This site on a YciI family protein from Bacillaceae poses a problem of mixed chemistry. Its helices interleave charged side chains with leucines, while the neighboring strands and loop combine exposed backbone, hydrophobic patches and more charge. A binder has to cover the greasy parts without stranding polar groups away from water.

Target sequence: MAYFAAILEMKQKELNDLYRPQHLEFLKQLEKEGKVYKKGPFLDGSGGLVIYIADNYDEAKLLAEQDPYIIYGVRSLDLRQWGIV

The binder is a 120-residue nanobody, numbered sequentially along its chain, and it begins without a reliable pose on the target.

Starting sequence: QVQLQESGGGLVQAGGSLRLSCAASGRTLNIYSMAWFRQTPGKEREFVAAIRLRDGYTLYADSVKGRLTISRGNAKNTVSLQMNVLKPDDTAVYYCAANLDLEGGEFRYWGQGTQVTVSS

The predicted pose of the binder on its target:
């Protein structure tokens, strides 16, 4: 079990409102499954961060790539394993 | 469903100070953060500063660090922007913005703006 930081930088701002409900439902479901540790927006409005809980990088990538924001190109994905202290 | 009202703009001489305020009204229960942006004619809106309301955690644009200070106001869901050592380049319309969600990172609610003009 490990932690993976998904940085979601805005790409197509005009699509953000369209896909926001699906994005929120996606995260809500994964939180119920214990697969999201923390999440929150960047304070400058440039995007957000989701910390996934997964067994390895490939599993985390599969989770992160199911995000509607990633599927529909609303945001870019930068995924890194995070050494939580 | 959230209205933002800026105040405190005006004309000031270079080197002077000005304090902007923004009050949120309406359905304010879920406001996560508030921010200031500014815009000059012909340019894109520029981030200035943001504050998370629950604990006062702040972020500043590099261009304003040390001169502009965002803080929570005396009234609930109110923020202020203290602007010191003002320069003509600080002339802009200053907008207050609010972010209601913990995800997404988008400021969805905006005020009408208040003009700040810095003369030499």
């Amino acid at each position: 079990m490990a932690y993976f930081a998904a940085i979601l930088e805005m790409k197509q701002k005009e699509l953000n409102d369209l896909y926001r409900p699906q994005h929120l439902e996606f995260l809500k479901q994964l939180e119920k499954e214990g697969k999201v540790y923390k999440k929150g927006p960047f304070l400058d409005g440039s995007g957000g961060l989701v910390i996934y809980i997964a067994d390895n990088y490939d599993e985390a990538k599969l989770l992160a790539e199911q995000d509607p924001y990633i599927i529909y190109g609303v945001r870019s994905l930068d995924l890194r394993q995070w050494g939580i202290v | 469903q959230v209205q933002l009202q800026e105040s405190g703009g005006g004309l000031v001489q270079a080197g002077g100070s000005l304090r902007l305020s923004c009050a949120a009204s309406g359905r304010t229960l879920n406001i996560y953060s508030m921010a200031w942006f500014r815009q000059t004619p012909g340019k894109e809106r520029e981030f200035v500063a943001a504050i998370r309301l629950r604990d006062g955690y702040t972020l500043y644009a590099d261009s304003v660090k040390g001169r502009l200070t965002i803080s929570r106001g005396n009234a609930k869901n109110t923020v202020s922007l203290q602007m010191n050592v003002l320069k003509p380049d600080d002339t802009a319309v200053y907008y207050c913005a609010a972010n209601l969600d913990l995800e997404g990172g988008e400021f969805r609610y905006w005020g009408q703006g208040t003009q700040v003009t810095v003369s030499s």

All structures here are models, and computation alone decides whether a change helps, harms or maintains binding. Each round changes the reference, the best design so far. Changed residues belong to the binder, and the residues they touch belong to the target.

## Round 1

E103D shortens an acidic side chain in CDR3, with no trustworthy starting contacts to consult. The variant scores above the start and becomes the reference. A pose emerges, but Asp103 only grazes the target's Tyr69 and Arg75, too little to explain the gain.

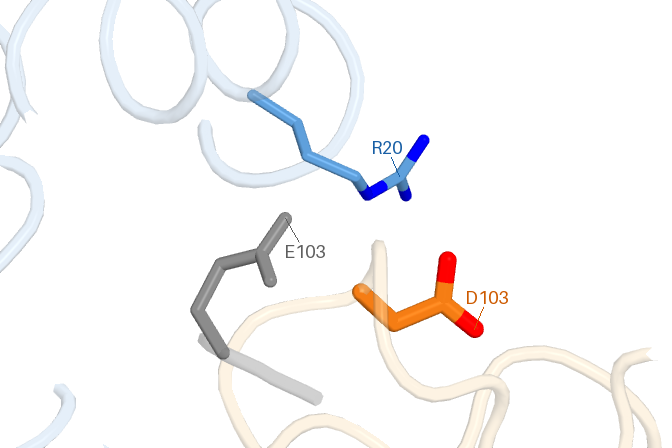
E103D near target Arg20, with the old binder overlaid on the new pose, the old side chain gray, the new one orange and target residues blue. The close-ups each come from a single predicted structure, whose polar contacts are dashed; a bond that most other predictions lack is treated as absent in the text.

## Round 2

L59M in CDR2 accompanies D103E, G105W and F107N in CDR3. Leu59 and Phe107 rest on the target's Leu43 loop, Asp103 grazes Tyr69 and Arg75, and Gly105 skims Pro41 and its surroundings. The set is computed to be unfavorable, and no reliable pose remains. Restoring glutamate, adding bulk at 105 or disturbing the loop packing could each contribute.

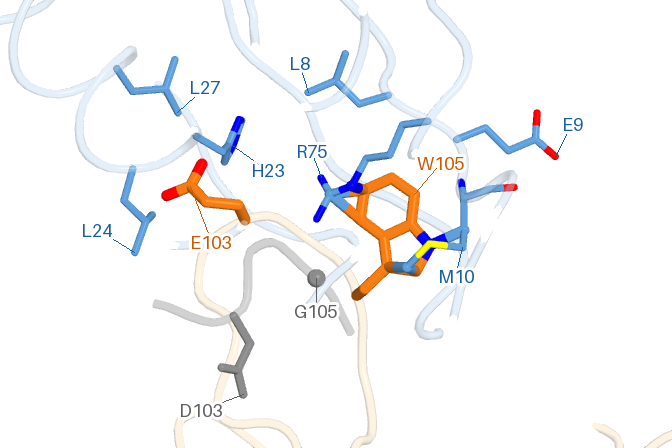
G105W and D103E near target His23, Leu24, Leu27 and Arg75.

## Round 3

R52N replaces a CDR2 arginine with no steady contact, and G104D replaces a CDR3 glycine whose backbone hydrogen-bonds to Arg75. This pair scores below the reference and loses the defined pose. This loop may need glycine's flexibility in its present form, though the two effects cannot be separated.

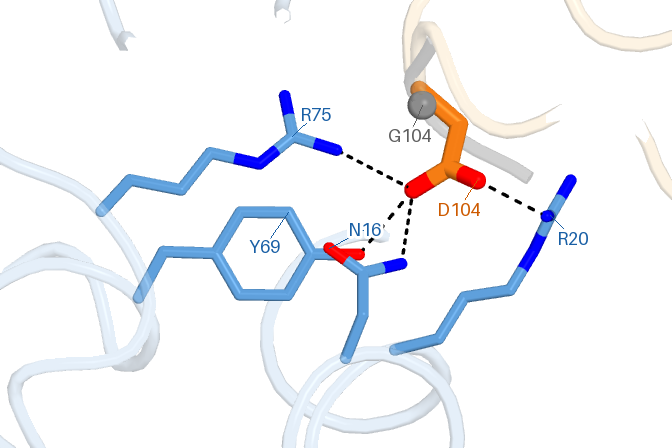
G104D near target Asn16, Arg20, Tyr69 and Arg75.

## Round 4

G105S and F107R make CDR3 more polar where Gly105 lightly meets the target and Phe107 lies against Leu43, Asp44 and Gly45. Together they are predicted to destabilize the complex greatly, leaving no dependable pose. Arginine is probably a poor substitute for a ring against leucine, although the serine may share the blame.

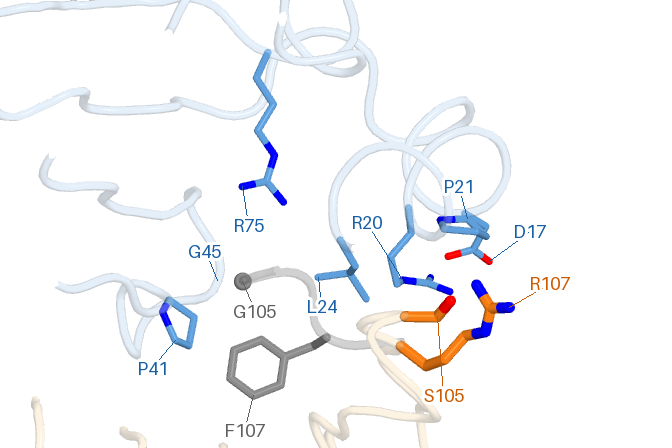
G105S and F107R, overlaid on the earlier pose, near target Arg20, Pro41, Gly45 and Arg75.

## Round 5

Y32N in CDR1 joins L102Q and D103L in CDR3. Tyr32 packs against Pro41, Leu102 against Leu24, and Asp103 brushes Tyr69 and Arg75. The variant scores far below the reference and cannot be placed reliably. Amides replace hydrophobic contacts while the aspartate also disappears, and any of these losses could matter.

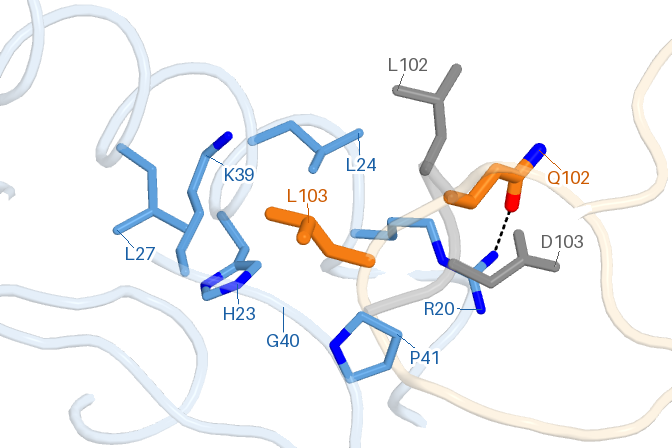
D103L and L102Q near target Arg20, Leu24, Leu27 and Pro41.

## Round 6

E106D shortens a CDR3 glutamate that touches Lys13 and hydrogen-bonds to Asn16, close to the like-charged Asp17. It scores level with the reference and is not kept. Asp106 touches Met10 and forms a salt bridge with Arg20, but remains near Asp17. One polar partner appears to be traded for another of similar worth.

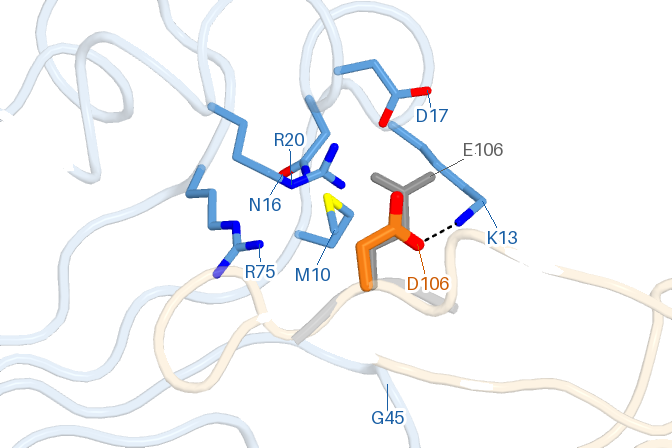
E106D near target Met10, Lys13, Asn16, Asp17 and Arg20.

## Round 7

N99L, G104L, E106D and F107Y all fall in CDR3. Asn99 brushes Pro41, the Gly104 backbone bonds to Arg75, Glu106 meets Lys13 and Asn16, and Phe107 covers the Leu43 loop. The combination is computed to be strongly favorable and becomes the reference.

Leu99 now packs against Pro41, and Leu104 against Gly40 while keeping the backbone bond. Asp106 pairs with Lys13 and Arg20. Tyr107 still covers Leu43 and adds a hydrogen bond to its backbone. Since E106D alone is neutral, the added packing and hydrogen bond are plausible sources of the gain, but none is isolated.

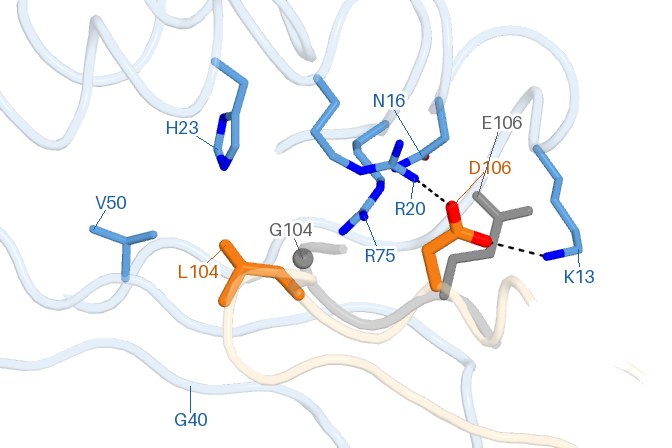
E106D and G104L near target Lys13, Asn16, Arg20, Gly40 and Arg75.

## Round 8

G105M puts a long, flexible side chain where glycine skims Met10, Pro41 and the nearby loop. The change is predicted to destabilize the complex. Met105 reaches His23, Leu27, Lys39, Gly40 and Gly48, and its backbone bonds to Arg75, but the pose shifts. Binder Tyr32 leaves Pro41, Asp103 loses a salt bridge with Arg20, and Leu104 leaves Gly40. In this setting, accommodating methionine seems to cost more than it returns.

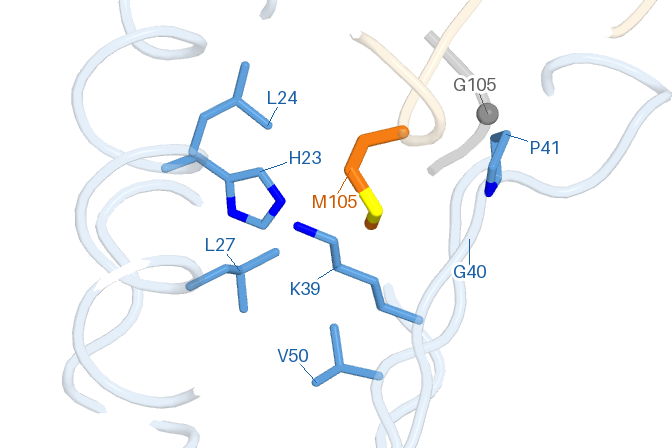
G105M, with the old binder overlaid on the new pose, near target His23, Leu27, Lys39 and Gly40.

## Round 9

G105M returns with I31L in CDR1 and L102P in CDR3. Binder Ile31 has no steady partner, Leu102 lies on Leu24, and Gly105 makes only light contact. The trio scores below the reference. Leu31 stays unengaged, Pro102 meets Pro41, and Met105 covers Gly40, Pro41 and Gly48. As the pose shifts, Asp103 exchanges Arg20 for Lys39 and binder Tyr32 leaves Leu43, so rearrangement may again offset the new packing.

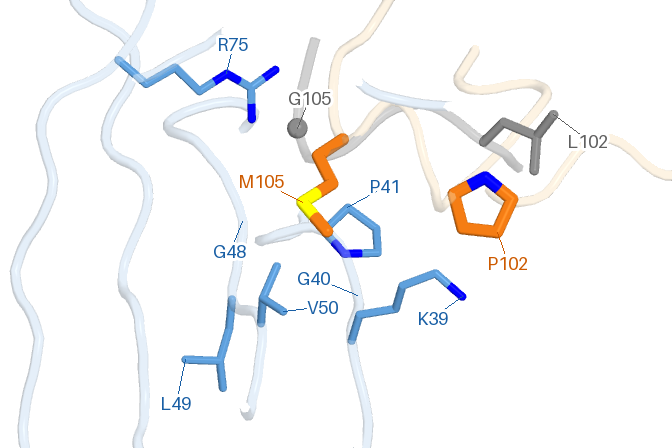
G105M and L102P near target Lys39, Gly40, Pro41 and Gly48.

## Round 10

L102P and L104D replace CDR3 leucines that rest on Leu24 and Gly40, respectively; the Leu104 backbone also bonds to Arg75. The pair is predicted to stabilize the complex and is carried forward.

Pro102 packs against Pro41. Asp104 keeps the backbone bond, forms salt bridges with Arg20 and Arg75, and hydrogen-bonds to Asn16 and Tyr69. Binder Asp101 takes over Leu24, while Asp103 moves from Arg20 to His23 and Leu27. A carboxylate suits this cluster of donors and positive charges, and proline may help position it. Aspartate at 104 is also part of the losing variant in round 3, so its value probably depends on the other residues present.

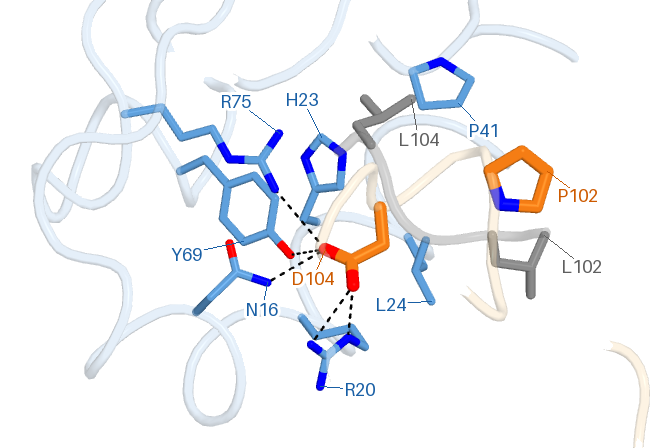
L104D and L102P near target Asn16, Arg20, Pro41, Tyr69 and Arg75.

## Round 11

Y57S removes a CDR2 ring from Leu43, and D104G removes the carboxylate held between Arg20 and Arg75. The result is computed to be unfavorable. Ser57 hardly reaches Leu43, and Gly104 offers only backbone hydrogen bonds to Asn16, Tyr69 and Arg75. Binder Asp101 picks up Arg20, apparently without making up for the lost packing and charge pairing.

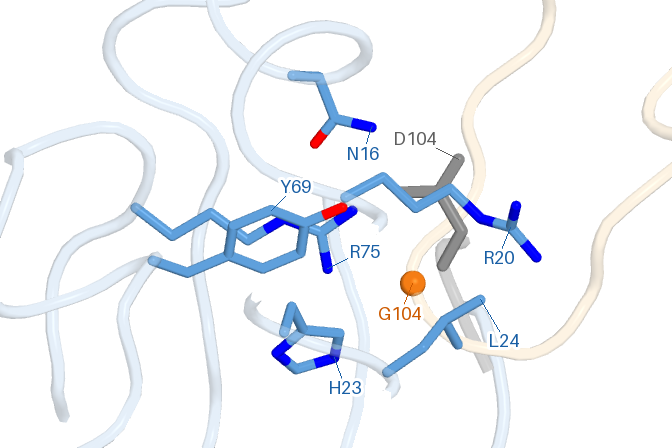
D104G near target Asn16, Arg20, Tyr69 and Arg75.

## Round 12

L99M and P102E replace CDR3 residues that both pack against Pro41. The variant scores about even with the reference, which stays. Met99 preserves that packing, Glu102 lies along Arg20 and Leu24, and Asp103 regains Arg20 while leaving His23 and Leu27. The exchanges seem to balance, suggesting some latitude at both positions.

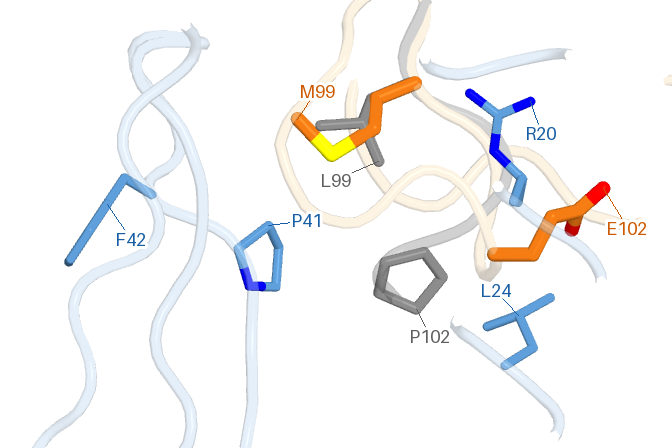
P102E and L99M, with the old binder overlaid on the new pose, near target Arg20, Leu24 and Pro41.

## Round 13

Y32K, R52N and G105M span all three CDRs. Tyr32 covers Pro41 and Leu43, Arg52 has no steady partner, and Gly105 touches lightly around Pro41. This set scores below the reference. Met105 packs between the His23 helix and the Gly40 strand, but neither Lys32 nor Asn52 engages. The pose shifts and pulls binder Ala50 and Tyr57 off Leu43, which may explain the decline.

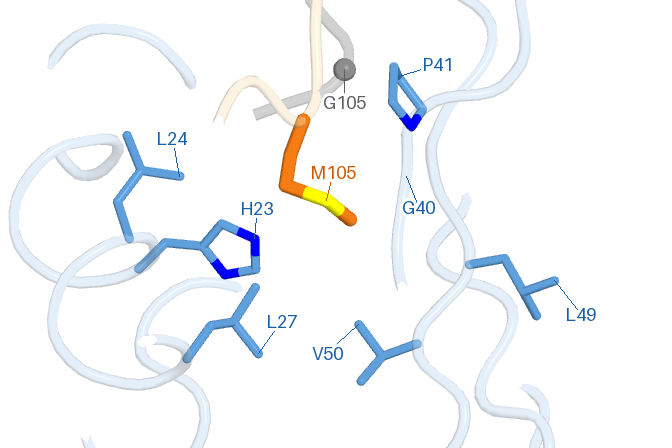
G105M near target His23, Leu24, Leu27 and Gly40.

## Round 14

G105M now comes with S33A in CDR1 and L53W in CDR2. Ser33 grazes Leu43, Leu53 has no steady contact, and Gly105 again only skims the surface. The combination is computed to be favorable and becomes the reference.

Met105 packs against His23, Leu27, Lys39, Gly40 and Gly48, with its backbone bonded to Arg75. Ala33 still only grazes Leu43, and Trp53 finds no lasting partner. The pose shifts, taking binder Tyr32 and Pro102 off Pro41. Methionine has the same partners as in round 8, so its contacts do not explain the different outcome. The accompanying changes, or the inherited Pro102 and Asp104, may help the loops accommodate it.

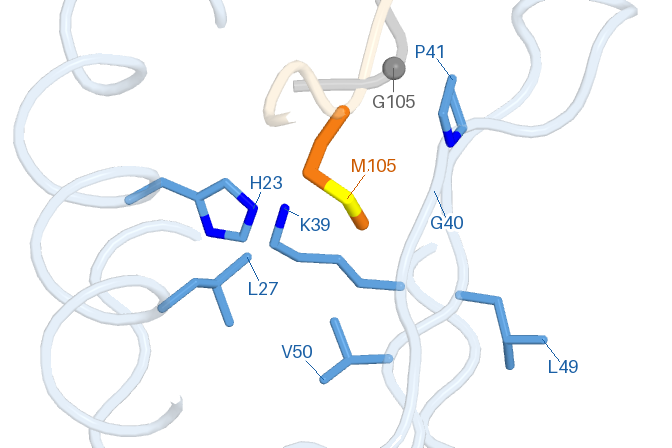
G105M near target His23, Leu27, Lys39 and Gly40.

## Round 15

D104N, D106N and R108K alter the charged residues of CDR3. In the current pose Asp104 only brushes Leu24 and Pro41, Asp106 bonds to Asn16 and pairs with Arg20, and Arg108 packs against Arg20. The variant scores far below the reference. Asn104 contacts Arg20, but Asn106 retains only faint contacts, and Lys108 sets its positive charge near that arginine. Removing acids beside a basic patch is a likely cause, though no single change is isolated.

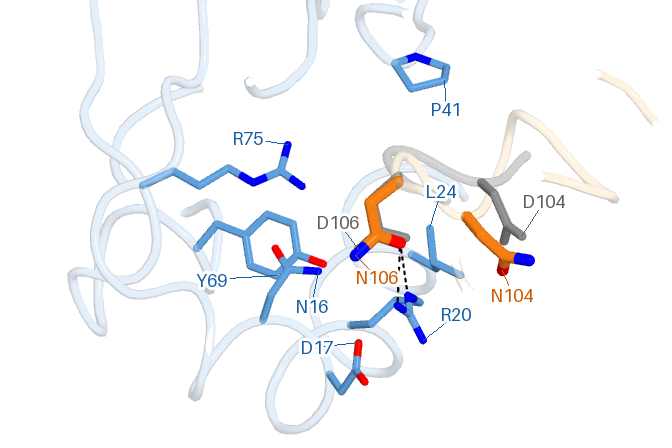
D106N and D104N near target Asn16, Asp17, Arg20 and Arg75.

## Round 16

A50R in CDR2 and Y107H in CDR3 replace residues that both pack against Leu43, whose backbone also hydrogen-bonds to Tyr107. They are computed to be highly unfavorable, and the pose becomes uncertain. Arginine may crowd the space that alanine fits, while histidine offers less reach and hydrophobic surface than tyrosine.

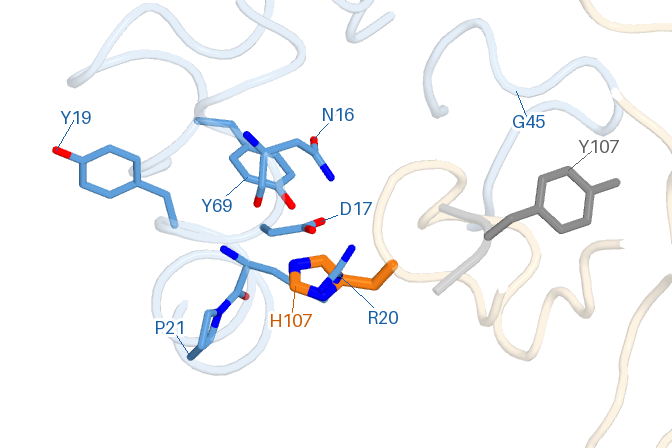
Y107H, overlaid on the earlier pose, near target Asn16, Arg20 and Gly45.

## Round 17

Y107M alone replaces the tyrosine that covers Leu43 and Gly45 and bonds to the Leu43 backbone. It is predicted to destabilize the complex substantially. Met107 still touches Leu43, but the hydrogen bond and Gly45 contact vanish, and binder Leu59 comes off Leu43 and Asp44. Hydrophobicity alone seems insufficient: the ring and hydroxyl probably set the binder's position on this loop.

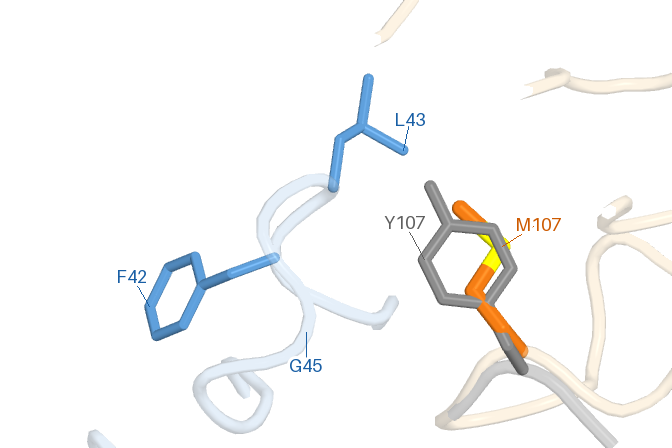
Y107M near target Phe42, Leu43 and Gly45.

## Round 18

A50L enlarges the small CDR2 side chain resting on Leu43. The design scores far below the reference. Binder Leu50 keeps that contact and framework Phe37 gains one with Gly45, but Leu59 again loses Leu43 and Asp44. The extra bulk probably props its neighbors away from the target, consistent with the arginine variant in round 16.

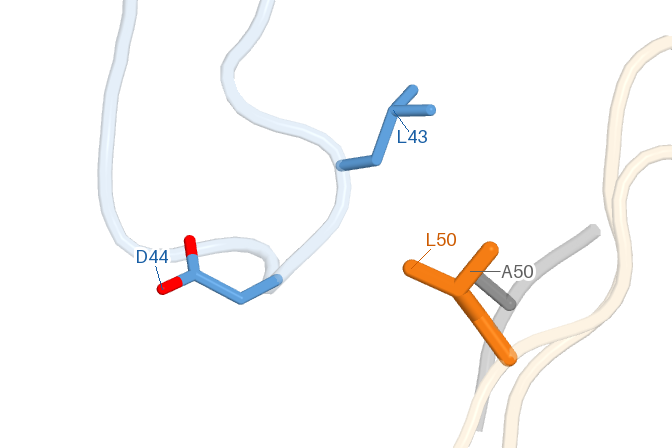
A50L near target Leu43 and Asp44.

## Round 19

D104L, M105V and R108Q change CDR3 where Asp104 brushes Leu24 and Pro41, Met105 spans helix and strand, and Arg108 lies on Arg20. A large destabilization of the complex is predicted. Leu104 makes only slight contact, Gln108 disengages, and Asp103 loses its salt bridge with Lys39. Val105 packs only against His23 and Leu24, without the backbone bond to Arg75. Valine is probably too short to span the gap, although the other changes may contribute.

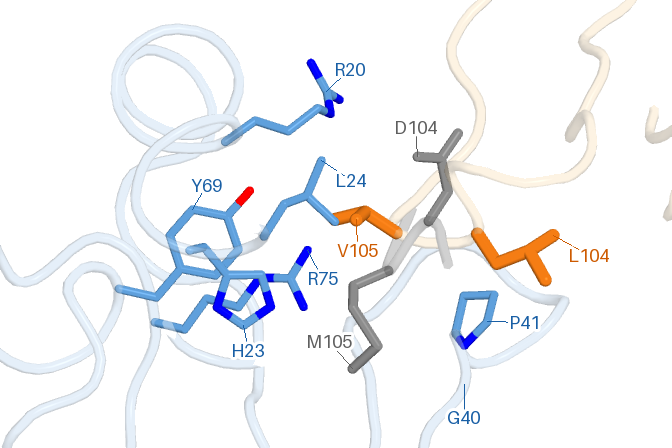
M105V and D104L near target His23, Leu24, Gly40, Pro41 and Arg75.

## What the predictions favor

The best design is that of round 14, which scores far above the start and has a confidently modelled interface. It carries S33A, L53W, N99L, L102P, E103D, G104D, G105M, E106D and F107Y.

Final sequence: QVQLQESGGGLVQAGGSLRLSCAASGRTLNIYAMAWFRQTPGKEREFVAAIRWRDGYTLYADSVKGRLTISRGNAKNTVSLQMNVLKPDDTAVYYCAALLDPDDMDYRYWGQGTQVTVSS

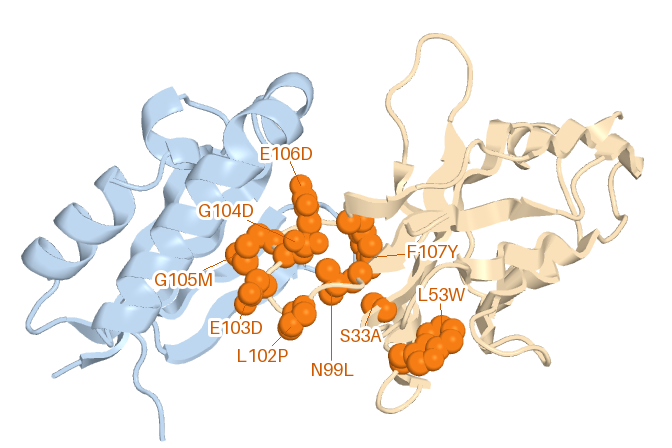
The final complex, with the target pale blue, the binder pale orange and side chains that differ from the start as orange spheres.

The predictions favor a close fit around the target's Leu43 loop. Binder Ala50, Tyr57, Leu59 and Tyr107 surround the leucine, and framework Phe47 rests on Asp44. Single changes give the firmest guidance here: keep 50 small, and keep tyrosine at 107 for its ring and its hydrogen bond to the target backbone.

Beside this loop, the target's Pro41 suits leucine or methionine at binder position 99. Methionine at 105 fills the space between the target's His23, Leu27 and Gly40, but is favored only in the right company. The basic surroundings suit short acids, with binder Asp103 pairing with Lys39 and Asp106 with Arg20, even though they lie near the target's Glu31 and Asp17. Binder Arg108 adds packing against Arg20, while Asp104 makes little direct contact in the final pose.

The models argue against bulk at 50, loss of the ring at 107, neutralizing CDR3 acids together, and new contacts that come at the price of loosening the hold on the target's Leu43.